Engineer: The surface our nanobody covers is mostly helical, mixing hydrophobic and charged side chains. It belongs to an ATP cone domain-containing protein from Clostridium thermarum.

The target sequence is: MKVIKKDRSIQDFDLRKTVLSIERASDDSNESINESDAENIANSITRELNKLGINMIESYKIKDIIIKVLQELGFNGLANIYARGSKQ

The starting binder is: QVQLQESGGGSVQAGGSLRLSCVASGSTSGIRATDWYRQAPGKQRELVAGILKLGVPFYGDFVKGRFTISRDNAKNTVYLQMDSLKPEDTAVYYCAALVRYSDGTEETYWGHGTQVTVSS

This is the structural model for those sequences.
């Protein structure tokens, strides 16, 4: 999947960087995540992106999907920290 | 602050297997990710596989299920099991560790590399 960045550059979607950013947000919040949570988050993001059935997406839409995944898994505090920390 | 030592490289025939090891020493508690990169002559360094602090693994697209990353936290060691090796896998393989400090800054440490050579 390709991502259209804010500066209009096109990059491959990087799930590793995404999960790493979520782990950083967890460190900055009161909501610790464990190994099972990290796996579930990674799998849920992948599943949601695959459901779109598209091969190119804007970065802000990916950010919205990630926030929604975190909220649906019950990590509302983490979702808030992630939303403020990414793409400032 | 972190030293990385790779081992397990060598020469193997196509279709063979190798297991690489990366032992971390020093201030290892801040490691957020441990990755294997490779660089063949005339090519850019590329991610082969990585494993995050919480155990989530990642693989480069070219791996196609042939390699498996794993770790032993008691030994501060990350392994790369490489099966079904191809001549195209010939490269120097580097271990890299992403370390996050208490002030939130991050630094990447690199090993010296281990040569993998796959013959036809």
């Amino acid at each position: 999947m390709k991502v259209i960045k804010k500066d209009r550059s096109i990059q491959d979607f990087d799930l590793r960087k995404t999960v790493l950013s979520i782990e950083r947000a967890s460190d900055d919040s009161n909501e610790s995540i464990n190994e099972s949570d990290a796996e579930n988050i990674a799998n849920s993001i992948t599943r949601e992106l695959n459901k779109l059935g598209i091969n190119m997406i804007e970065s802000y839409k990916i950010k919205d999907i990630i926030i929604k995944v975190l909220q649906e898994l019950g990590f509302n505090g983490l979702a808030n920290i992630y939303a403020r920390g990414s793409k400032q | 602050q972190v030293q990385l030592q790779e081992s397990g490289g060598g020469s193997v025939q196509a279709g063979g297997s190798l297991r690489l090891s990366c032992v971390a020493s020093g201030s290892t508690s801040g490691i957020r990710a441990t990755d294997w990169y490779r660089q063949a002559p005339g090519k850019q360094r590329e991610l082969v596989a990585g494993i995050l602090k919480l155990g989530v693994p990642f693989y480069g697209d070219f791996v196609k299920g042939r390699f498996t990353i794993s770790r032993d936290n008691a030994k501060n060691t990350v392994y790369l099991q490489m099966d079904s090796l191809k001549p195209e896998d010939t490269a120097v393989y580097y271990c890299a560790a992403l370390v996050r400090y208490s002030d939130g800054t991050e630094e990447t440490y690199w090993g010296h590399g281990t040569q993998v050579t796959v013959s036809s």

Analyst: Every structure and binding effect here is a prediction model's presumably reasonable guess, not a measurement. Numbering is sequential along each chain.

Engineer: Binder D35, in CDR1, forms a salt bridge with target R16. If the starting design acquires D35->E, which way does binding move?

Analyst: Sharply downward, the prediction says. No reliable pose emerges; perhaps the bridge cannot accommodate a longer acid.

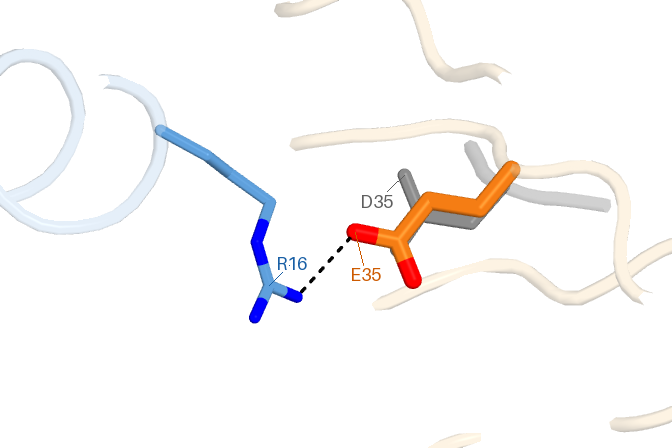
D35->E beside target R16, with the old side chain gray, the new one orange and target residues blue. Only one of the repeated predictions is pictured each time, with dashes for its possible hydrogen bonds; the discussion ignores those that don't recur across predictions.

Engineer: Is binding enhanced by D35->Q, at the same bridge?

Analyst: No, it is predicted to be greatly diminished, with the binder's placement uncertain. Glutamine shares glutamate's extra length and also lacks the charge.

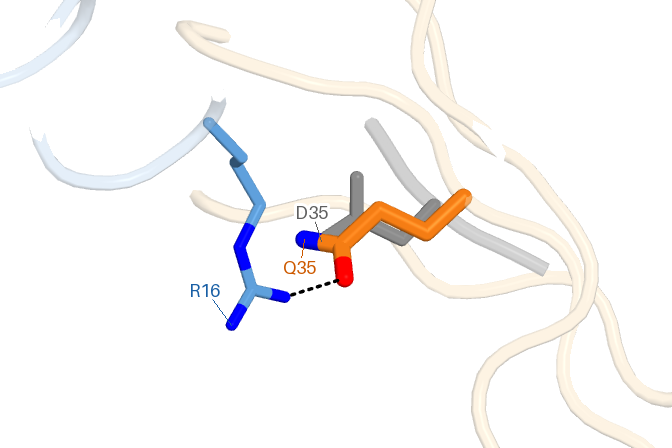
D35->Q beside target R16.

Engineer: Binder K53, in CDR2, only grazes target E23. Is binding preserved with K53->Y?

Analyst: No, predicted binding is much reduced, and the pose is unresolved. This acidic neighborhood may prefer a positive side chain.

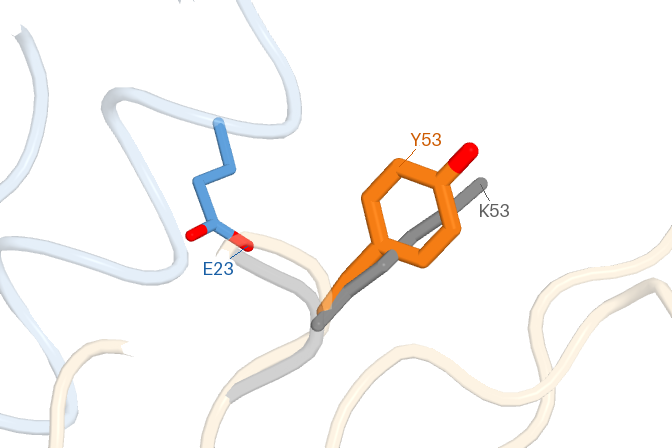
K53->Y near target E23.

Engineer: Binder L52 rests against target V19, L20 and E23, while binder E106, in CDR3, pairs with target R24. Is L52->G with E106->D a gain-of-binding mutant?

Analyst: No, it loses heavily in the model and finds no dependable pose. Glycine removes a hydrophobic side chain and aspartate shortens an acid; either could be responsible.

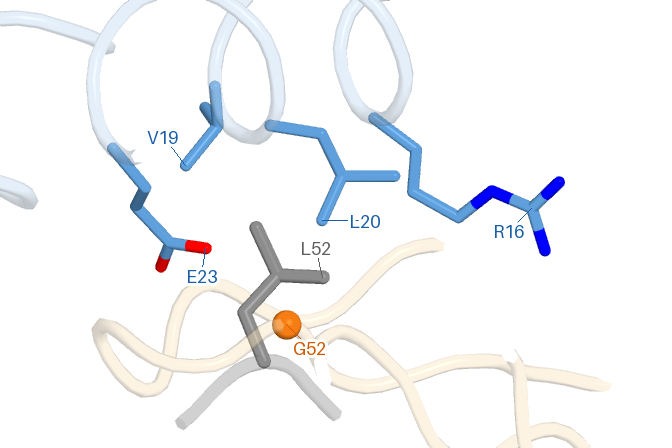
L52->G with target R16, V19, L20 and E23.

Engineer: Binder L54, in CDR2, nestles among target E23, I33, N34, E35 and A38. Is L54->F a gain, a loss or neutral?

Analyst: A large predicted loss, without a trustworthy pose. The ring may fit this niche poorly.

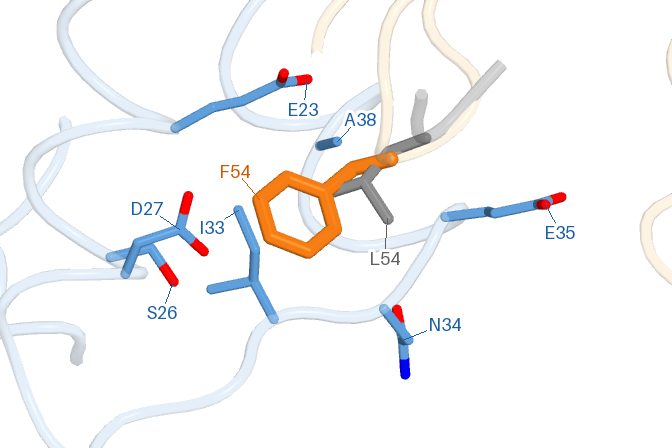
L54->F amid target E23, I33, N34, E35 and A38.

Engineer: Where does binding go with L54->N in that niche?

Analyst: Far downward in the prediction, again with no settled placement. Together, the two substitutions suggest that leucine's shape and hydrophobicity both matter.

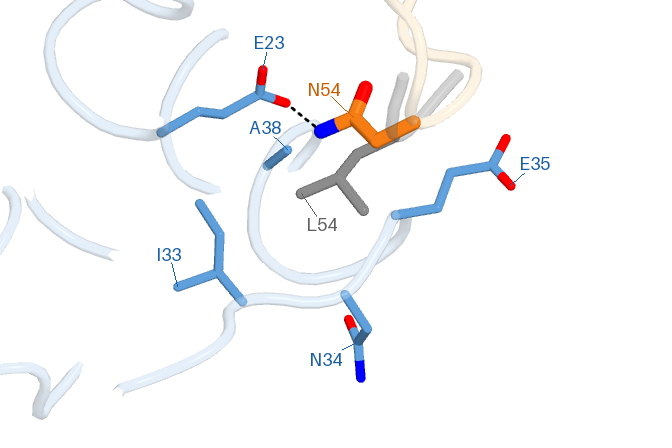
L54->N amid target E23, I33, N34, E35 and A38.

Engineer: Binder R100, in CDR3, lies against target R24 and bridges to target D27 and D28. Does R100->Y enhance binding?

Analyst: No, computed binding falls steeply. Tyrosine still touches target R24 but loses both bridges, and binder E106 loses its own. Those missing charge pairs probably explain the drop.

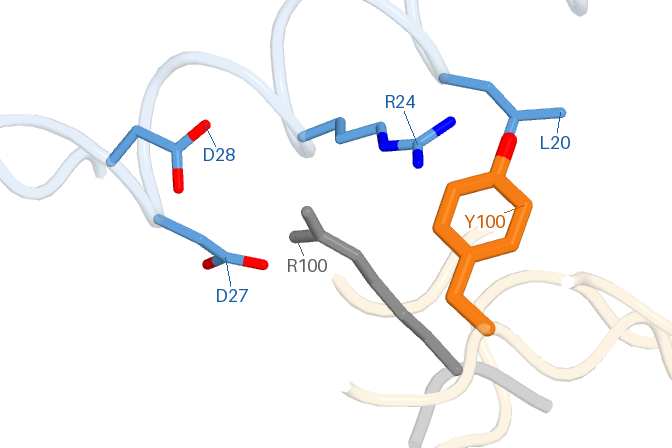
R100->Y with target L20, R24, D27 and D28.

Engineer: Is binding preserved when L52->K replaces the leucine covering target V19, L20 and E23?

Analyst: No, it is expected to be far weaker, and no convincing pose appears. Lysine presumably brings charge onto a patch that prefers hydrocarbon.

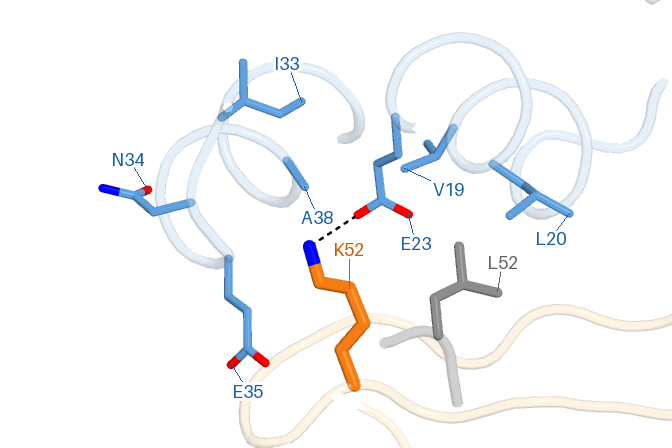
L52->K with nearby target residues, including V19, L20 and E23.

Engineer: Binder D35 pairs with target R16, and binder L98, in CDR3, contacts target L20. Does D35->W with L98->W count as a gain?

Analyst: No, the model gives a large loss and cannot place the binder reliably. Lost charge or crowding by either tryptophan could contribute.

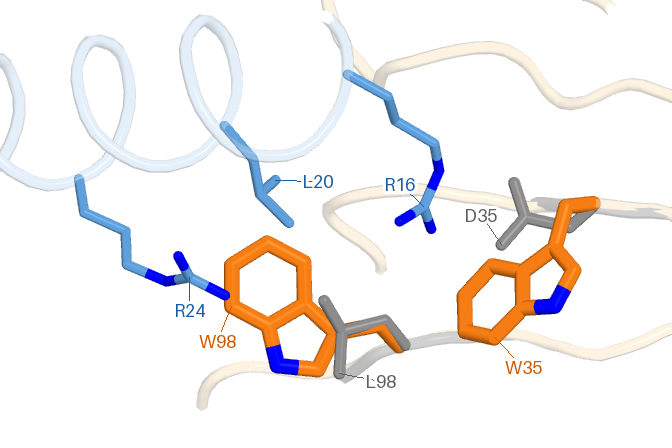
L98->W and D35->W, laid onto the earlier design's pose, with target R16, L20 and R24.

Engineer: Binder K53 skims target E23, and binder F58, in CDR2, covers target L15, R16 and V19. How would you label K53->R with F58->I?

Analyst: A predicted gain, so both substitutions enter the running best. R53 bridges to target D27, and I58 retains target L15 and R16. Binder V56 picks up target V19, while binder L52 lets go of target E23. The new bridge may help, but neither substitution is tested alone.

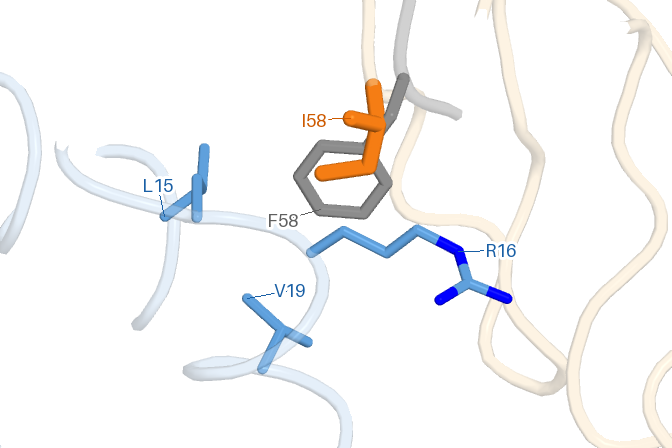
F58->I with target L15, R16 and V19.

Engineer: Binder L54 now touches target E23, I33, E35 and A38, and I58 touches target L15 and R16. Which way does binding move with L54->A plus I58->P?

Analyst: Steeply downward, as modelled. A54 keeps only target A38, and P58 has no lasting contact. The pose shifts: binder R53 trades target D27 for E23, binder V56 loses its packing, and binder L52 and Y59 reach target R16. The new contacts apparently cannot replace the lost hydrophobic fit.

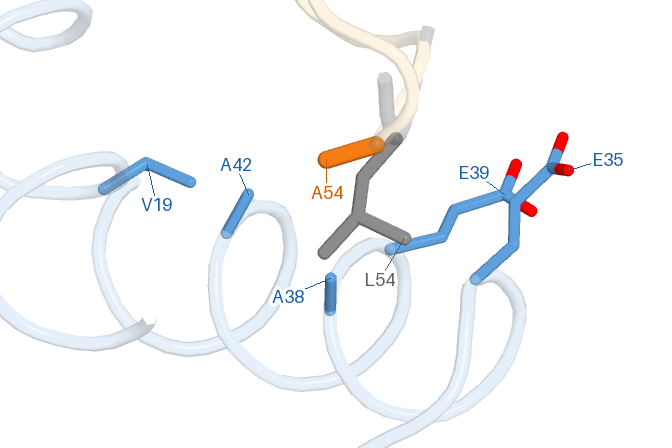
L54->A, with the old binder laid onto the new pose, near target V19, E35, A38, E39 and A42.

Engineer: Binder T34, in CDR1, has no consistent target contact. Does T34->Y enhance binding?

Analyst: No, predicted binding is greatly diminished. Tyrosine makes no steady contact either, and binder L98 regains target L20, so the contacts do not explain this.

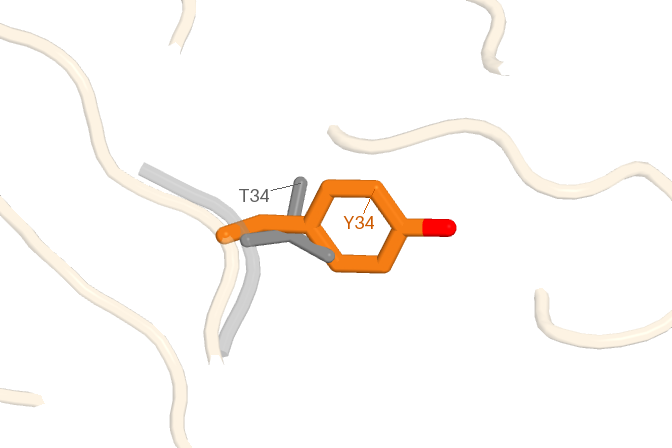
T34->Y, with no target residue close enough to draw.

Engineer: Binder A33 brushes target R16, and binder L52 sits on target V19 and L20. Is binding preserved with A33->W plus L52->F?

Analyst: No, it drops markedly in the model. W33 lies against target R16, V19 and L20 and hydrogen-bonds to the R16 backbone; F52 touches target V19 and E23. Binder R32 moves to target L20 and E23, and both it and R53 lose target D27. The added bulk may displace useful neighbors.

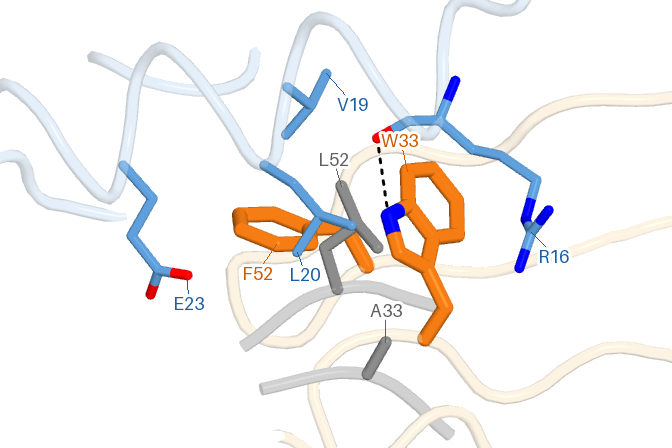
L52->F and A33->W with target R16, V19, L20 and E23.

Engineer: In the running best, R100 leans on target R24, putting like charges close together. Is R100->D a gain-of-binding mutant?

Analyst: No, a large loss is predicted, although D100 bridges to target R24. Binder R32 now approaches that positive charge too. Taken with the tyrosine mutant, this suggests arginine's value lies in reaching the nearby target acids.

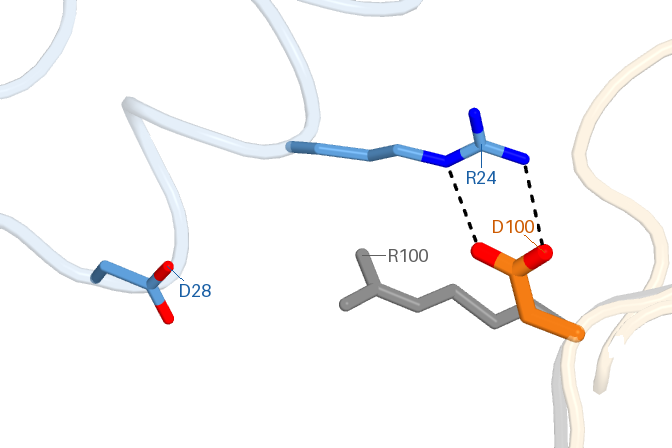
R100->D with target R24 and D28.

Engineer: Binder E106 bridges to target R24. Is E106->D alone a gain, a loss or neutral?

Analyst: A large computed loss. The bridge survives, so the contacts offer no clear explanation, though the shorter acid might strain it.

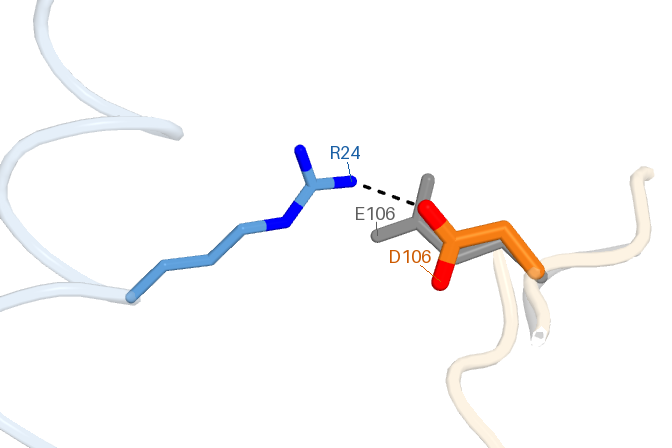
E106->D beside target R24.

Engineer: Binder R53 pairs with target D27. If the running best acquires R53->N, where does binding go?

Analyst: Far downward, by prediction, with no credible pose. As with tyrosine here, removing a long, positive side chain seems costly.

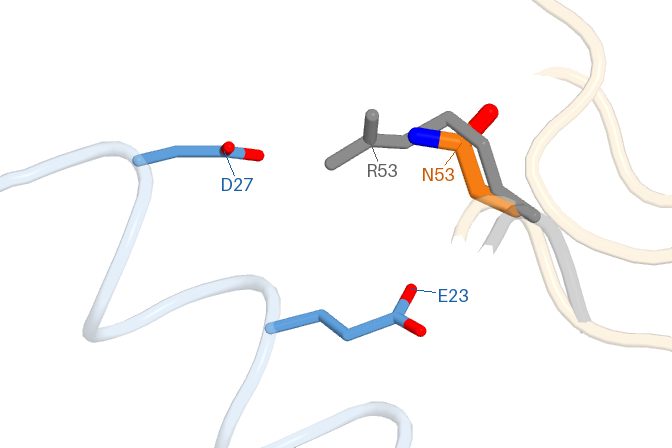
R53->N with target E23 and D27.

Engineer: Binder R32, in CDR1, also pairs with target D27. Is binding enhanced by R32->M?

Analyst: Yes, it is enhanced in the prediction, and this becomes the running best. M32 settles against target L20, E23 and R24. Binder R53 adds a bridge to target E23, and binder L98 contacts target L20. Methionine plausibly supplies packing where a second arginine near D27 is dispensable.

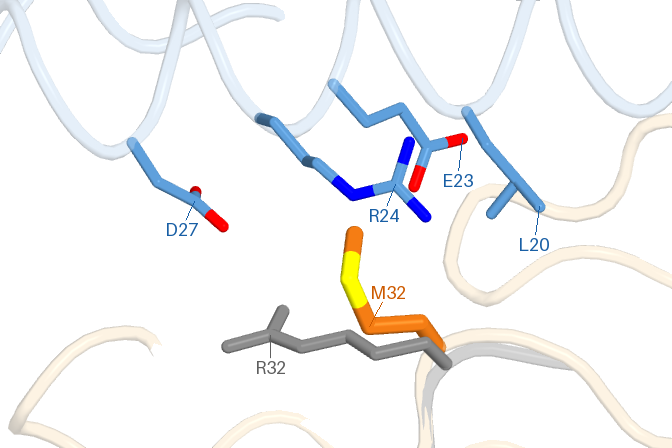
R32->M with target L20, E23, R24 and D27.

Engineer: Which design is best overall?

Analyst: The one carrying R32->M, K53->R and F58->I, which is predicted to bind far better than the start, with a confidently modelled interface.

Its sequence is: QVQLQESGGGSVQAGGSLRLSCVASGSTSGIMATDWYRQAPGKQRELVAGILRLGVPIYGDFVKGRFTISRDNAKNTVYLQMDSLKPEDTAVYYCAALVRYSDGTEETYWGHGTQVTVSS

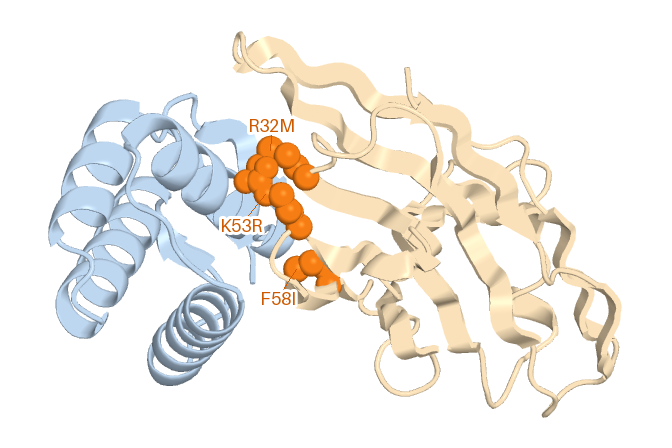
The final complex, with the target pale blue, the binder pale orange and side chains that differ from the start as orange spheres.

Engineer: What does this target want from a binder?

Analyst: The predictions favor moderately sized hydrophobic side chains over the target's L15, V19, L20, I33, A38 and A42, supplied by binder M32, L52, L54, V56, I58 and L98. Around these, they favor complementary charges of suitable length: binder D35 for target R16, binder E106 for target R24, binder R53 for target E23 and D27, and binder R100 for target D28. The binder's framework R71 also pairs with target E35, though no mutant tests it.

They disfavor changing the length of the binder's acids at 35 and 106, removing its positive charge at 53 or 100, and replacing its leucines at 52 or 54. Every mutant that introduces an aromatic ring is also predicted to fare much worse, even when it adds contacts.